The target was a bacterial mRNA interferase toxin of the RelE/StbE family, from a type II toxin-antitoxin system. Its binding site comprised largely hydrophobic strand residues, together with polar and charged residues from helices and loops.

Target sequence: MILSGTLSAVIKYKIFLSRSSEKALKKIPKHDLRRVLAKLESLKIDPFPDGCKKLEGEAHAFRVRVGVYRIIYDVIGTNLIIFVLKIAHRKEVYR

The starting binder was a 120-residue nanobody: QVQLVESGGGLVQAGGSLRLSCAASGFTFNIFLMGWYRQAPGKQRELVAAIMDNGSAVYADFVEGRFTISRGNAKNTVYLQMNSLSVEDTAVYYCATWVKRGGGGLTRYWGQGTQVTVSS

In silico complex, binder last:
Amino acid sequence: MILSGTLSAVIKYKIFLSRSSEKALKKIPKHDLRRVLAKLESLKIDPFPDGCKKLEGEAHAFRVRVGVYRIIYDVIGTNLIIFVLKIAHRKEVYR
Amino acid sequence: QVQLVESGGGLVQAGGSLRLSCAASGFTFNIFLMGWYRQAPGKQRELVAAIMDNGSAVYADFVEGRFTISRGNAKNTVYLQMNSLSVEDTAVYYCATWVKRGGGGLTRYWGQGTQVTVSS
């Protein structure tokens, strides 16, 4: 039975974007956008990469940085789902 | 303050249907997604269905096409139409939402839950 290590190598999360995240992607300059999209793709394989942080006071929300941008997302491990709540520039007044 | 009020739970025979409602009341700024989770005794709370602010609906695999999530006209209400219910669907169903509050924080709100009991 081929379960543990092999299935880990092929397990992928499904990503769903909020409307604000979709809008944010359209405003990101192309050079940064490629890196943000690449990071989103990598989260499908590893939703907890090095440098990800759990946000204080928010159950199950996480943040990763991509250059000057942050991706804020919720991981539903039992369902292999990632909800991308917000994509924002680091200099925004509110986190 | 923001409250999530669920309704529509109850006792139903296997094969039957129920429609759950959840309404956010109080002061809300931005709702990113609304959804339904469930928790059966001795089990972890698990996602059933969610609807994003862009209109996309998401379902857990165990739903198998039996449930439909939709938003009300005011967009602060979510419904879960549950058809072809089985005993395995017995659980407390919780409404949950992610919102952006004034002051910039992201907050998740949970309802108090509504019991769904499916009898054979």

All structures and binding outcomes here were computed by a model, and none was measured. Numbering ran sequentially along each chain, not by an antibody scheme. Replacements were made in the binder, and each variant was built on and compared with the baseline, the best design up to that point.

Applied to this binder, glycine in place of Leu33 was predicted to be highly detrimental to binding. This CDR1 leucine had rested against target Phe83, and the variant could not be placed reliably. Removing the side chain probably left the aromatic ring poorly covered.

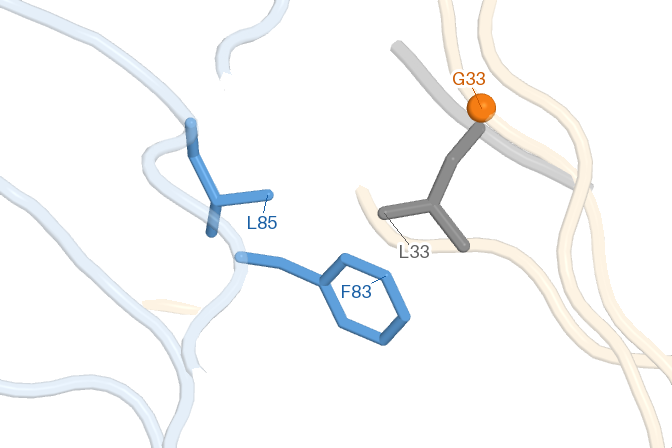
Glycine (orange) in place of Leu33 (gray), overlaid on the baseline pose, with target Phe83 and Leu85 (blue). Each close-up shows one of several predicted models, with close polar atoms joined by dashes; some don't hold up in repeat predictions, and the text doesn't count them.

The predicted affinity conferred by isoleucine in place of Leu106 trailed that of the baseline. This CDR3 leucine had contacted target Ile72 and Leu85, its backbone hydrogen bonding to Glu58. No dependable pose emerged, but as both side chains are hydrophobic, shape may have mattered.

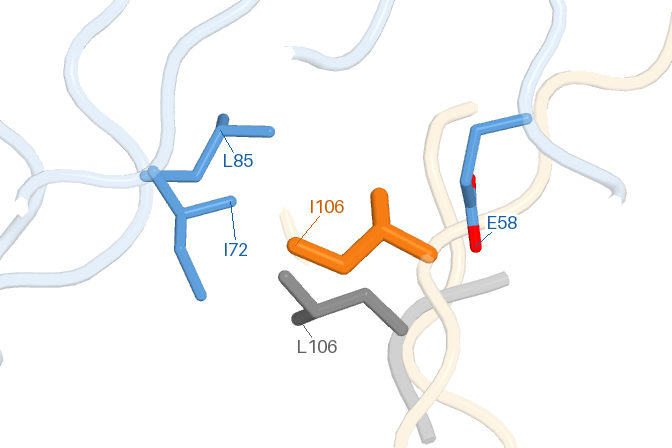
Isoleucine in place of Leu106, with target Glu58, Ile72 and Leu85.

Binding was evaluated for tryptophan in place of Met52 with arginine in place of both Gly102 and Leu106, which hurt it severely in the model. Met52, in CDR2, had lain against target Phe16, Leu17, Ser18 and Phe83, whereas Gly102, in CDR3, had no stable partner. Added bulk or charge may have disrupted hydrophobic packing, but the pose was uncertain and no single replacement could be blamed.

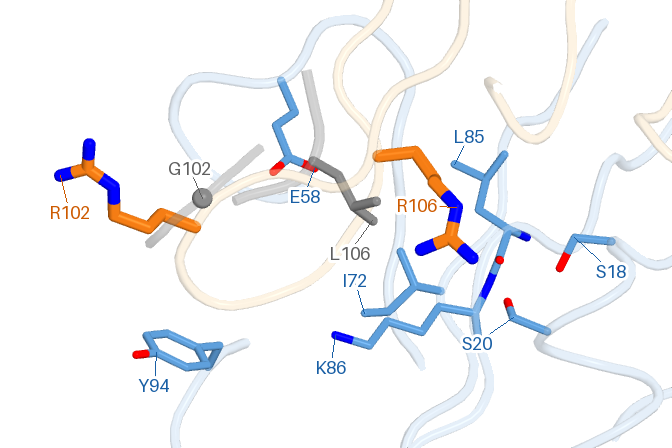
Arginine in place of Leu106 and Gly102, overlaid on the baseline pose, with target Ile72, Leu85 and Lys86.

Aspartate in place of Lys100 strengthened predicted binding and was carried forward. The CDR3 lysine had held a positive charge near target Lys86. Aspartate formed a salt bridge with that residue, presumably turning repulsion into attraction.

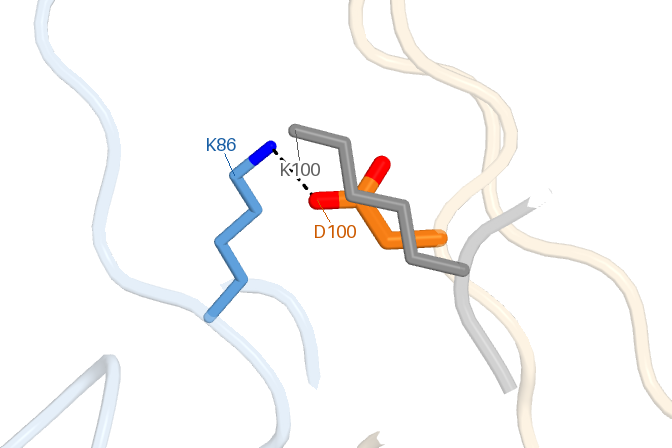
Aspartate in place of Lys100, with target Lys86.

Once serine stood in place of Trp98, computed affinity was lower. The CDR3 tryptophan had spanned target Leu55, Glu58, Ala61, Asp74 and Leu85 and hydrogen bonded to Asp74. Serine, apparently too small for this surface, only grazed Asp74, and binder Leu47 lost contact with target Phe83.

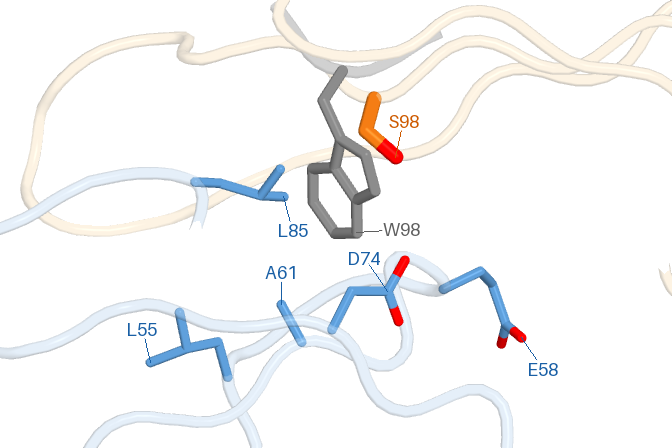
Serine in place of Trp98, with target Leu55, Glu58, Ala61, Asp74 and Leu85.

Benchmarked against the baseline, a variant with threonine in place of Ala57, alanine in place of Gly104 and glutamine in place of Arg108 ranked higher for predicted binding. Positions 57 (CDR2) and 104 (CDR3) made no lasting contact before or after. In CDR3, Arg108 had touched target Glu58 and formed a salt bridge with Asp74, whereas glutamine hydrogen bonded to target His60 and, through its own backbone, to Glu58. These bonds may have helped, although no replacement was tested alone. All three entered the baseline.

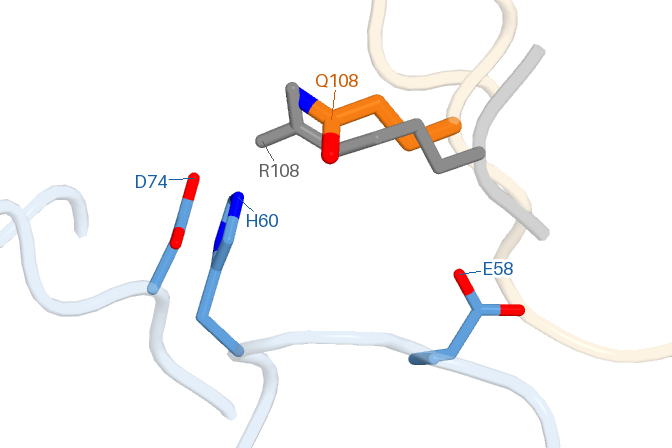
Glutamine in place of Arg108, with target Glu58, His60 and Asp74.

Leucine in place of Asn54 was predicted to be detrimental to binding. The CDR2 asparagine had hydrogen bonded to target Glu22 and the Leu17 backbone. Leucine lay against target Ser18, Arg19 and Glu22 but made neither bond, which probably explained the loss. Binder Met52 also exchanged target Ser18 for Phe16.

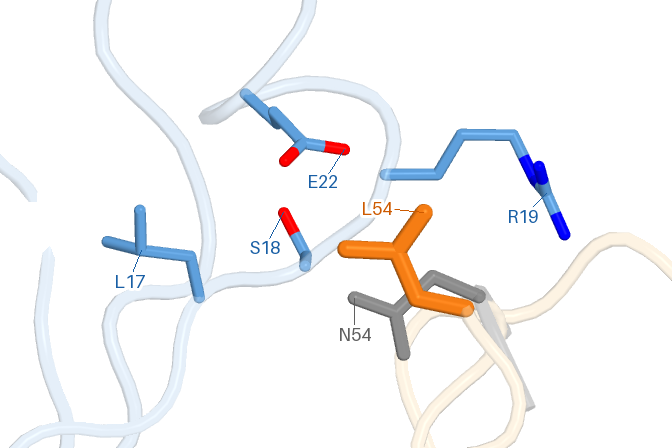
Leucine in place of Asn54, with target Leu17, Ser18, Arg19 and Glu22.

The modelled affinity with asparagine in place of Leu106 fell below that of the baseline. Asparagine kept contact with target Leu85 but lost Ile72, while binder Met52 gained target Phe16. A polar amide seemed a poor match for two aliphatic partners.

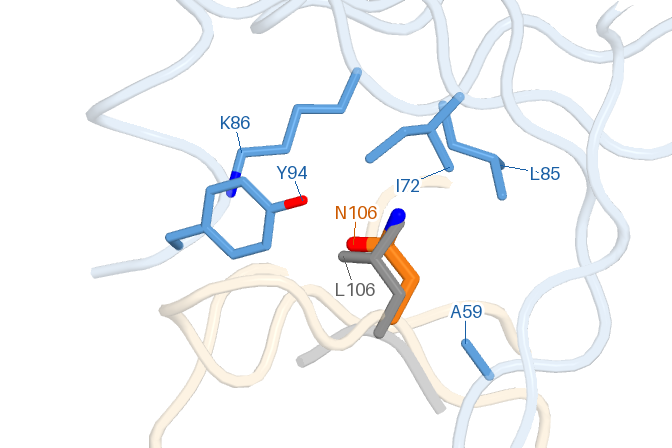
Asparagine in place of Leu106, with target Ile72 and Leu85.

Evaluated together, aspartate in place of Asn54, arginine in place of Asp100 and phenylalanine in place of Leu106 greatly hurt predicted binding. Arginine plausibly replaced the salt bridge to target Lys86 with repulsion, but no reliable pose was obtained and the three effects could not be separated.

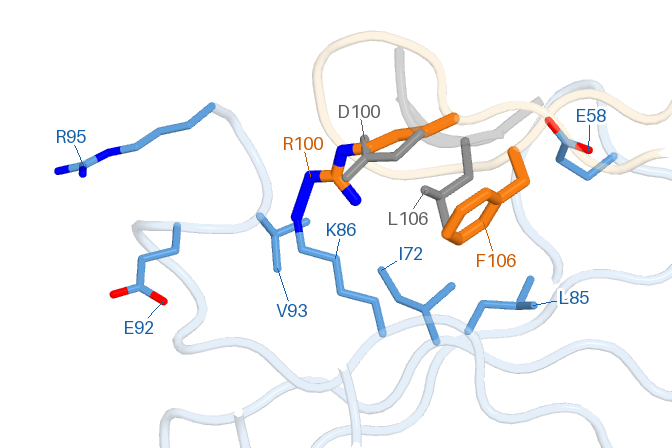
Phenylalanine in place of Leu106 and arginine in place of Asp100, with target Ile72, Leu85 and Lys86.

Glutamine in place of Asp53 sharply weakened predicted binding. This CDR2 position kept its hydrogen bond to the backbone of target Arg19 but lost contact with Ser18. The binder shifted and its Asn54 no longer rested on target Arg19, suggesting that the longer side chain fitted poorly.

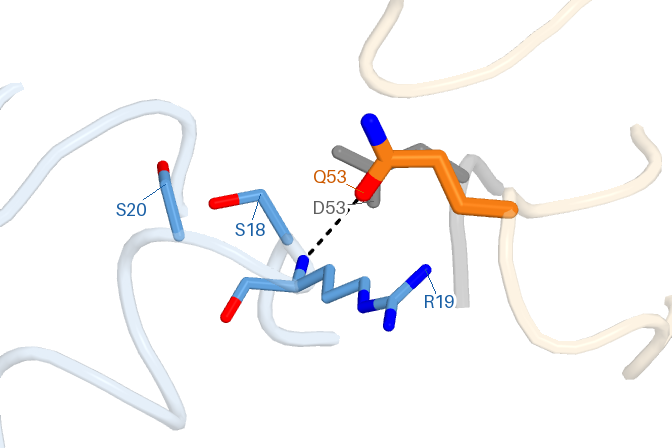
Glutamine in place of Asp53, with target Ser18, Arg19 and Ser20.

With aspartate in place of Asn54, methionine in place of Gly105 and phenylalanine in place of Leu106, expected affinity was lower. Aspartate lost the hydrogen bonds to target Leu17 and Glu22, perhaps being repelled by the latter. Methionine, like glycine, found no steady partner, and phenylalanine added target Lys86 to the leucine's contacts. The framework gained contacts with target Ile76 and Thr78, while binder Asp53 lost target Ser18. Each replacement's share remained unresolved.

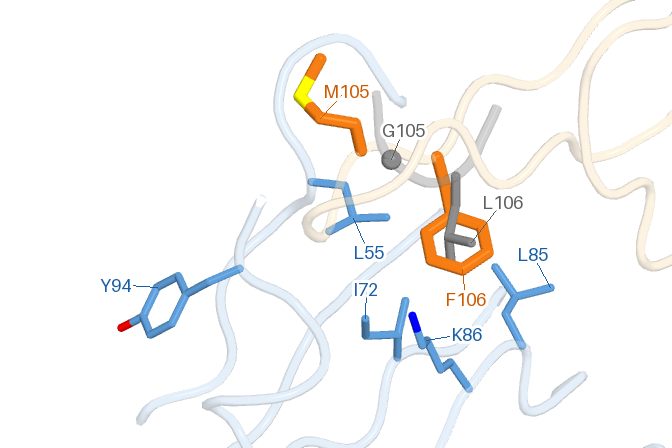
Phenylalanine in place of Leu106 and methionine in place of Gly105, with target Ile72, Leu85 and Lys86.

Compared with the baseline, the variant with leucine in place of Phe32 ranked higher for predicted binding and became the new baseline. Both side chains at this CDR1 position met target Leu85, so the contacts did not explain the gain.

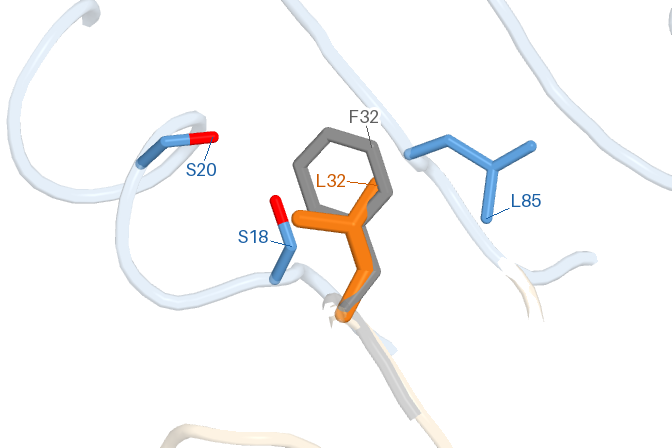
Leucine in place of Phe32, with target Ser18, Ser20 and Leu85.

Applied together, isoleucine in place of Val58, glutamate in place of Asp100 and aspartate in place of Leu106 were predicted to be highly detrimental. Isoleucine preserved the CDR2 contacts with target Phe16 and Phe83. Glutamate scarcely touched target Lys86, whose salt bridge passed to binder Asp106, and that position lost target Ile72 and Leu85. The relocated bridge may not have repaid the lost packing, though no replacement was isolated.

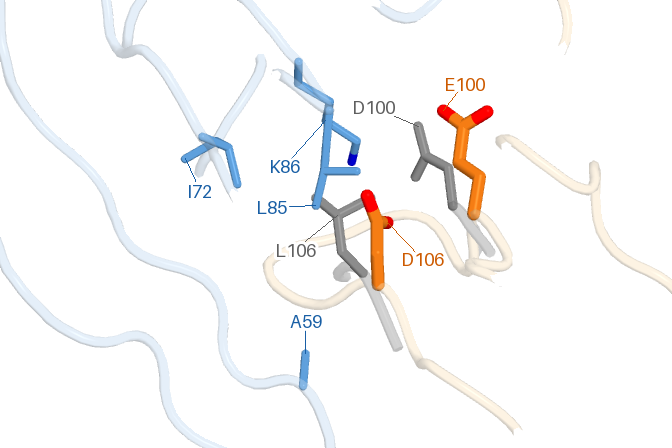
Aspartate in place of Leu106 and glutamate in place of Asp100, with target Ile72, Leu85 and Lys86.

The computed affinity conferred by glycine in place of Asp53 fell far short of the baseline's. Aspartate had held target Arg19 through packing and hydrogen bonds, whereas glycine only brushed it. Binder Asn54 also lost its bond to the target Leu17 backbone, suggesting that aspartate helped organize CDR2.

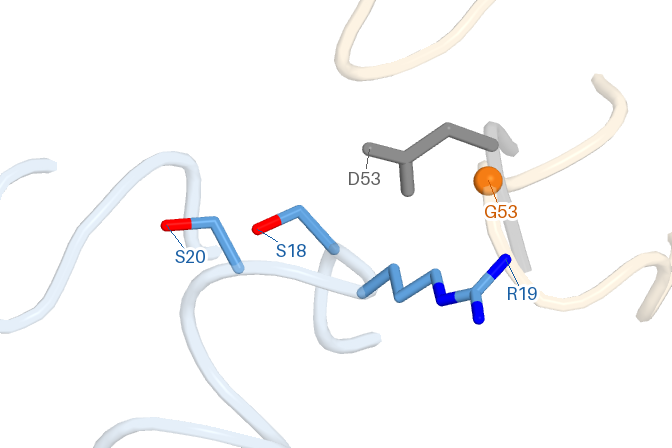
Glycine in place of Asp53, with target Ser18, Arg19 and Ser20.

Binding was evaluated for tyrosine in place of Leu106, serine in place of Thr107 and phenylalanine in place of Tyr109, which together were predicted to impair it. Tyrosine kept target Ile72 but traded Leu85 for Lys86. Threonine had rested on target Glu58, which serine and phenylalanine only skimmed. Either loss of CDR3 packing could have contributed.

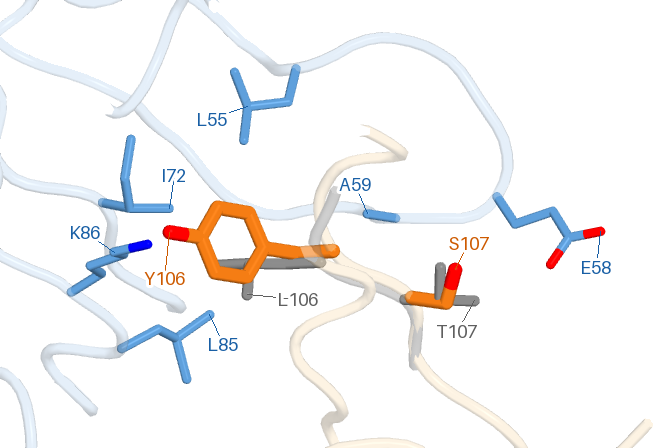
Tyrosine in place of Leu106 and serine in place of Thr107, with target Glu58, Ile72, Leu85 and Lys86.

Leucine in place of Gly103 left predicted binding about unchanged and was not kept. The CDR3 glycine had made marginal contact with target Arg95, and leucine found no consistent partner, so this position probably contributed little.

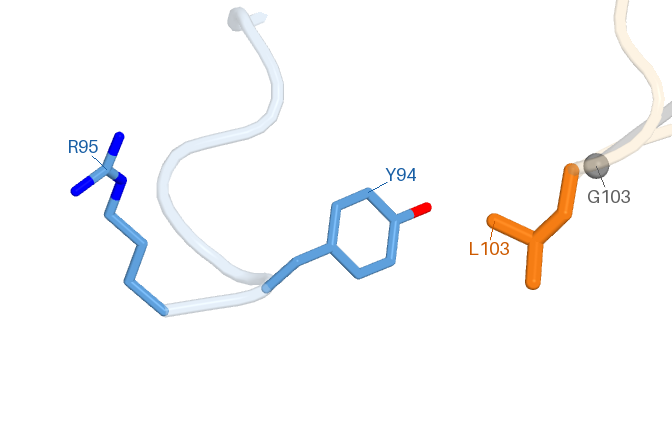
Leucine in place of Gly103, with target Tyr94 and Arg95.

Once serine was in place of Met52, modelled affinity was lower. Serine kept target Phe16 and hydrogen bonded to the Leu17 backbone, but binder Asn54 lost its own bond there, and methionine's packing against target Leu17, Ser18 and Phe83 disappeared. New contacts from binder Leu33 and Ser56 to target Phe16 apparently did not compensate.

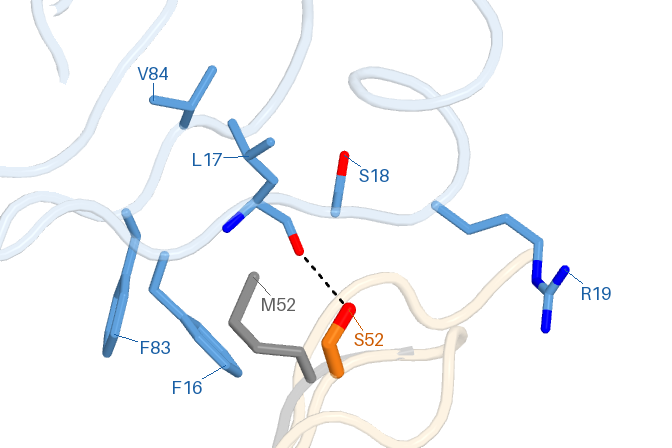
Serine in place of Met52, with target Phe16, Leu17, Ser18 and Phe83.

The best design carried Leu32, Thr57, Asp100, Ala104 and Gln108. It ranked far above the start for predicted binding, and its interface was modelled with confidence.

Final sequence: QVQLVESGGGLVQAGGSLRLSCAASGFTFNILLMGWYRQAPGKQRELVAAIMDNGSTVYADFVEGRFTISRGNAKNTVYLQMNSLSVEDTAVYYCATWVDRGGAGLTQYWGQGTQVTVSS

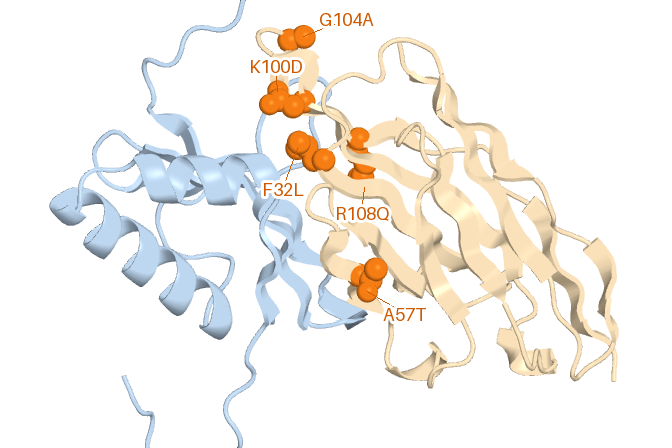
The final complex, with the target pale blue, the binder pale orange and side chains differing from the start as orange spheres.

Overall, the predictions favored hydrophobic cover for target Phe83, supplied by binder Leu33, Leu47, Ala50, Met52 and Val58, with the last two also reaching target Phe16. Around target Leu85, they favored leucine at binder positions 32 and 106 and tryptophan at 98, which also hydrogen bonded to target Asp74. The preferred polar residues were binder Asp53 and Asn54, bonding to target Leu17, Arg19 and Glu22, and binder Asp100, opposite target Lys86. Binder Gln108 was supported only in combination with Thr57 and Ala104.

The predictions argued against very small side chains at binder positions 33, 52 and 98, glycine or glutamine at 53, loss of hydrogen bonding at 54 and positive charge at 100. At 106, they disfavored isoleucine, asparagine and every tested combination that put an aromatic or charged residue in the leucine's place.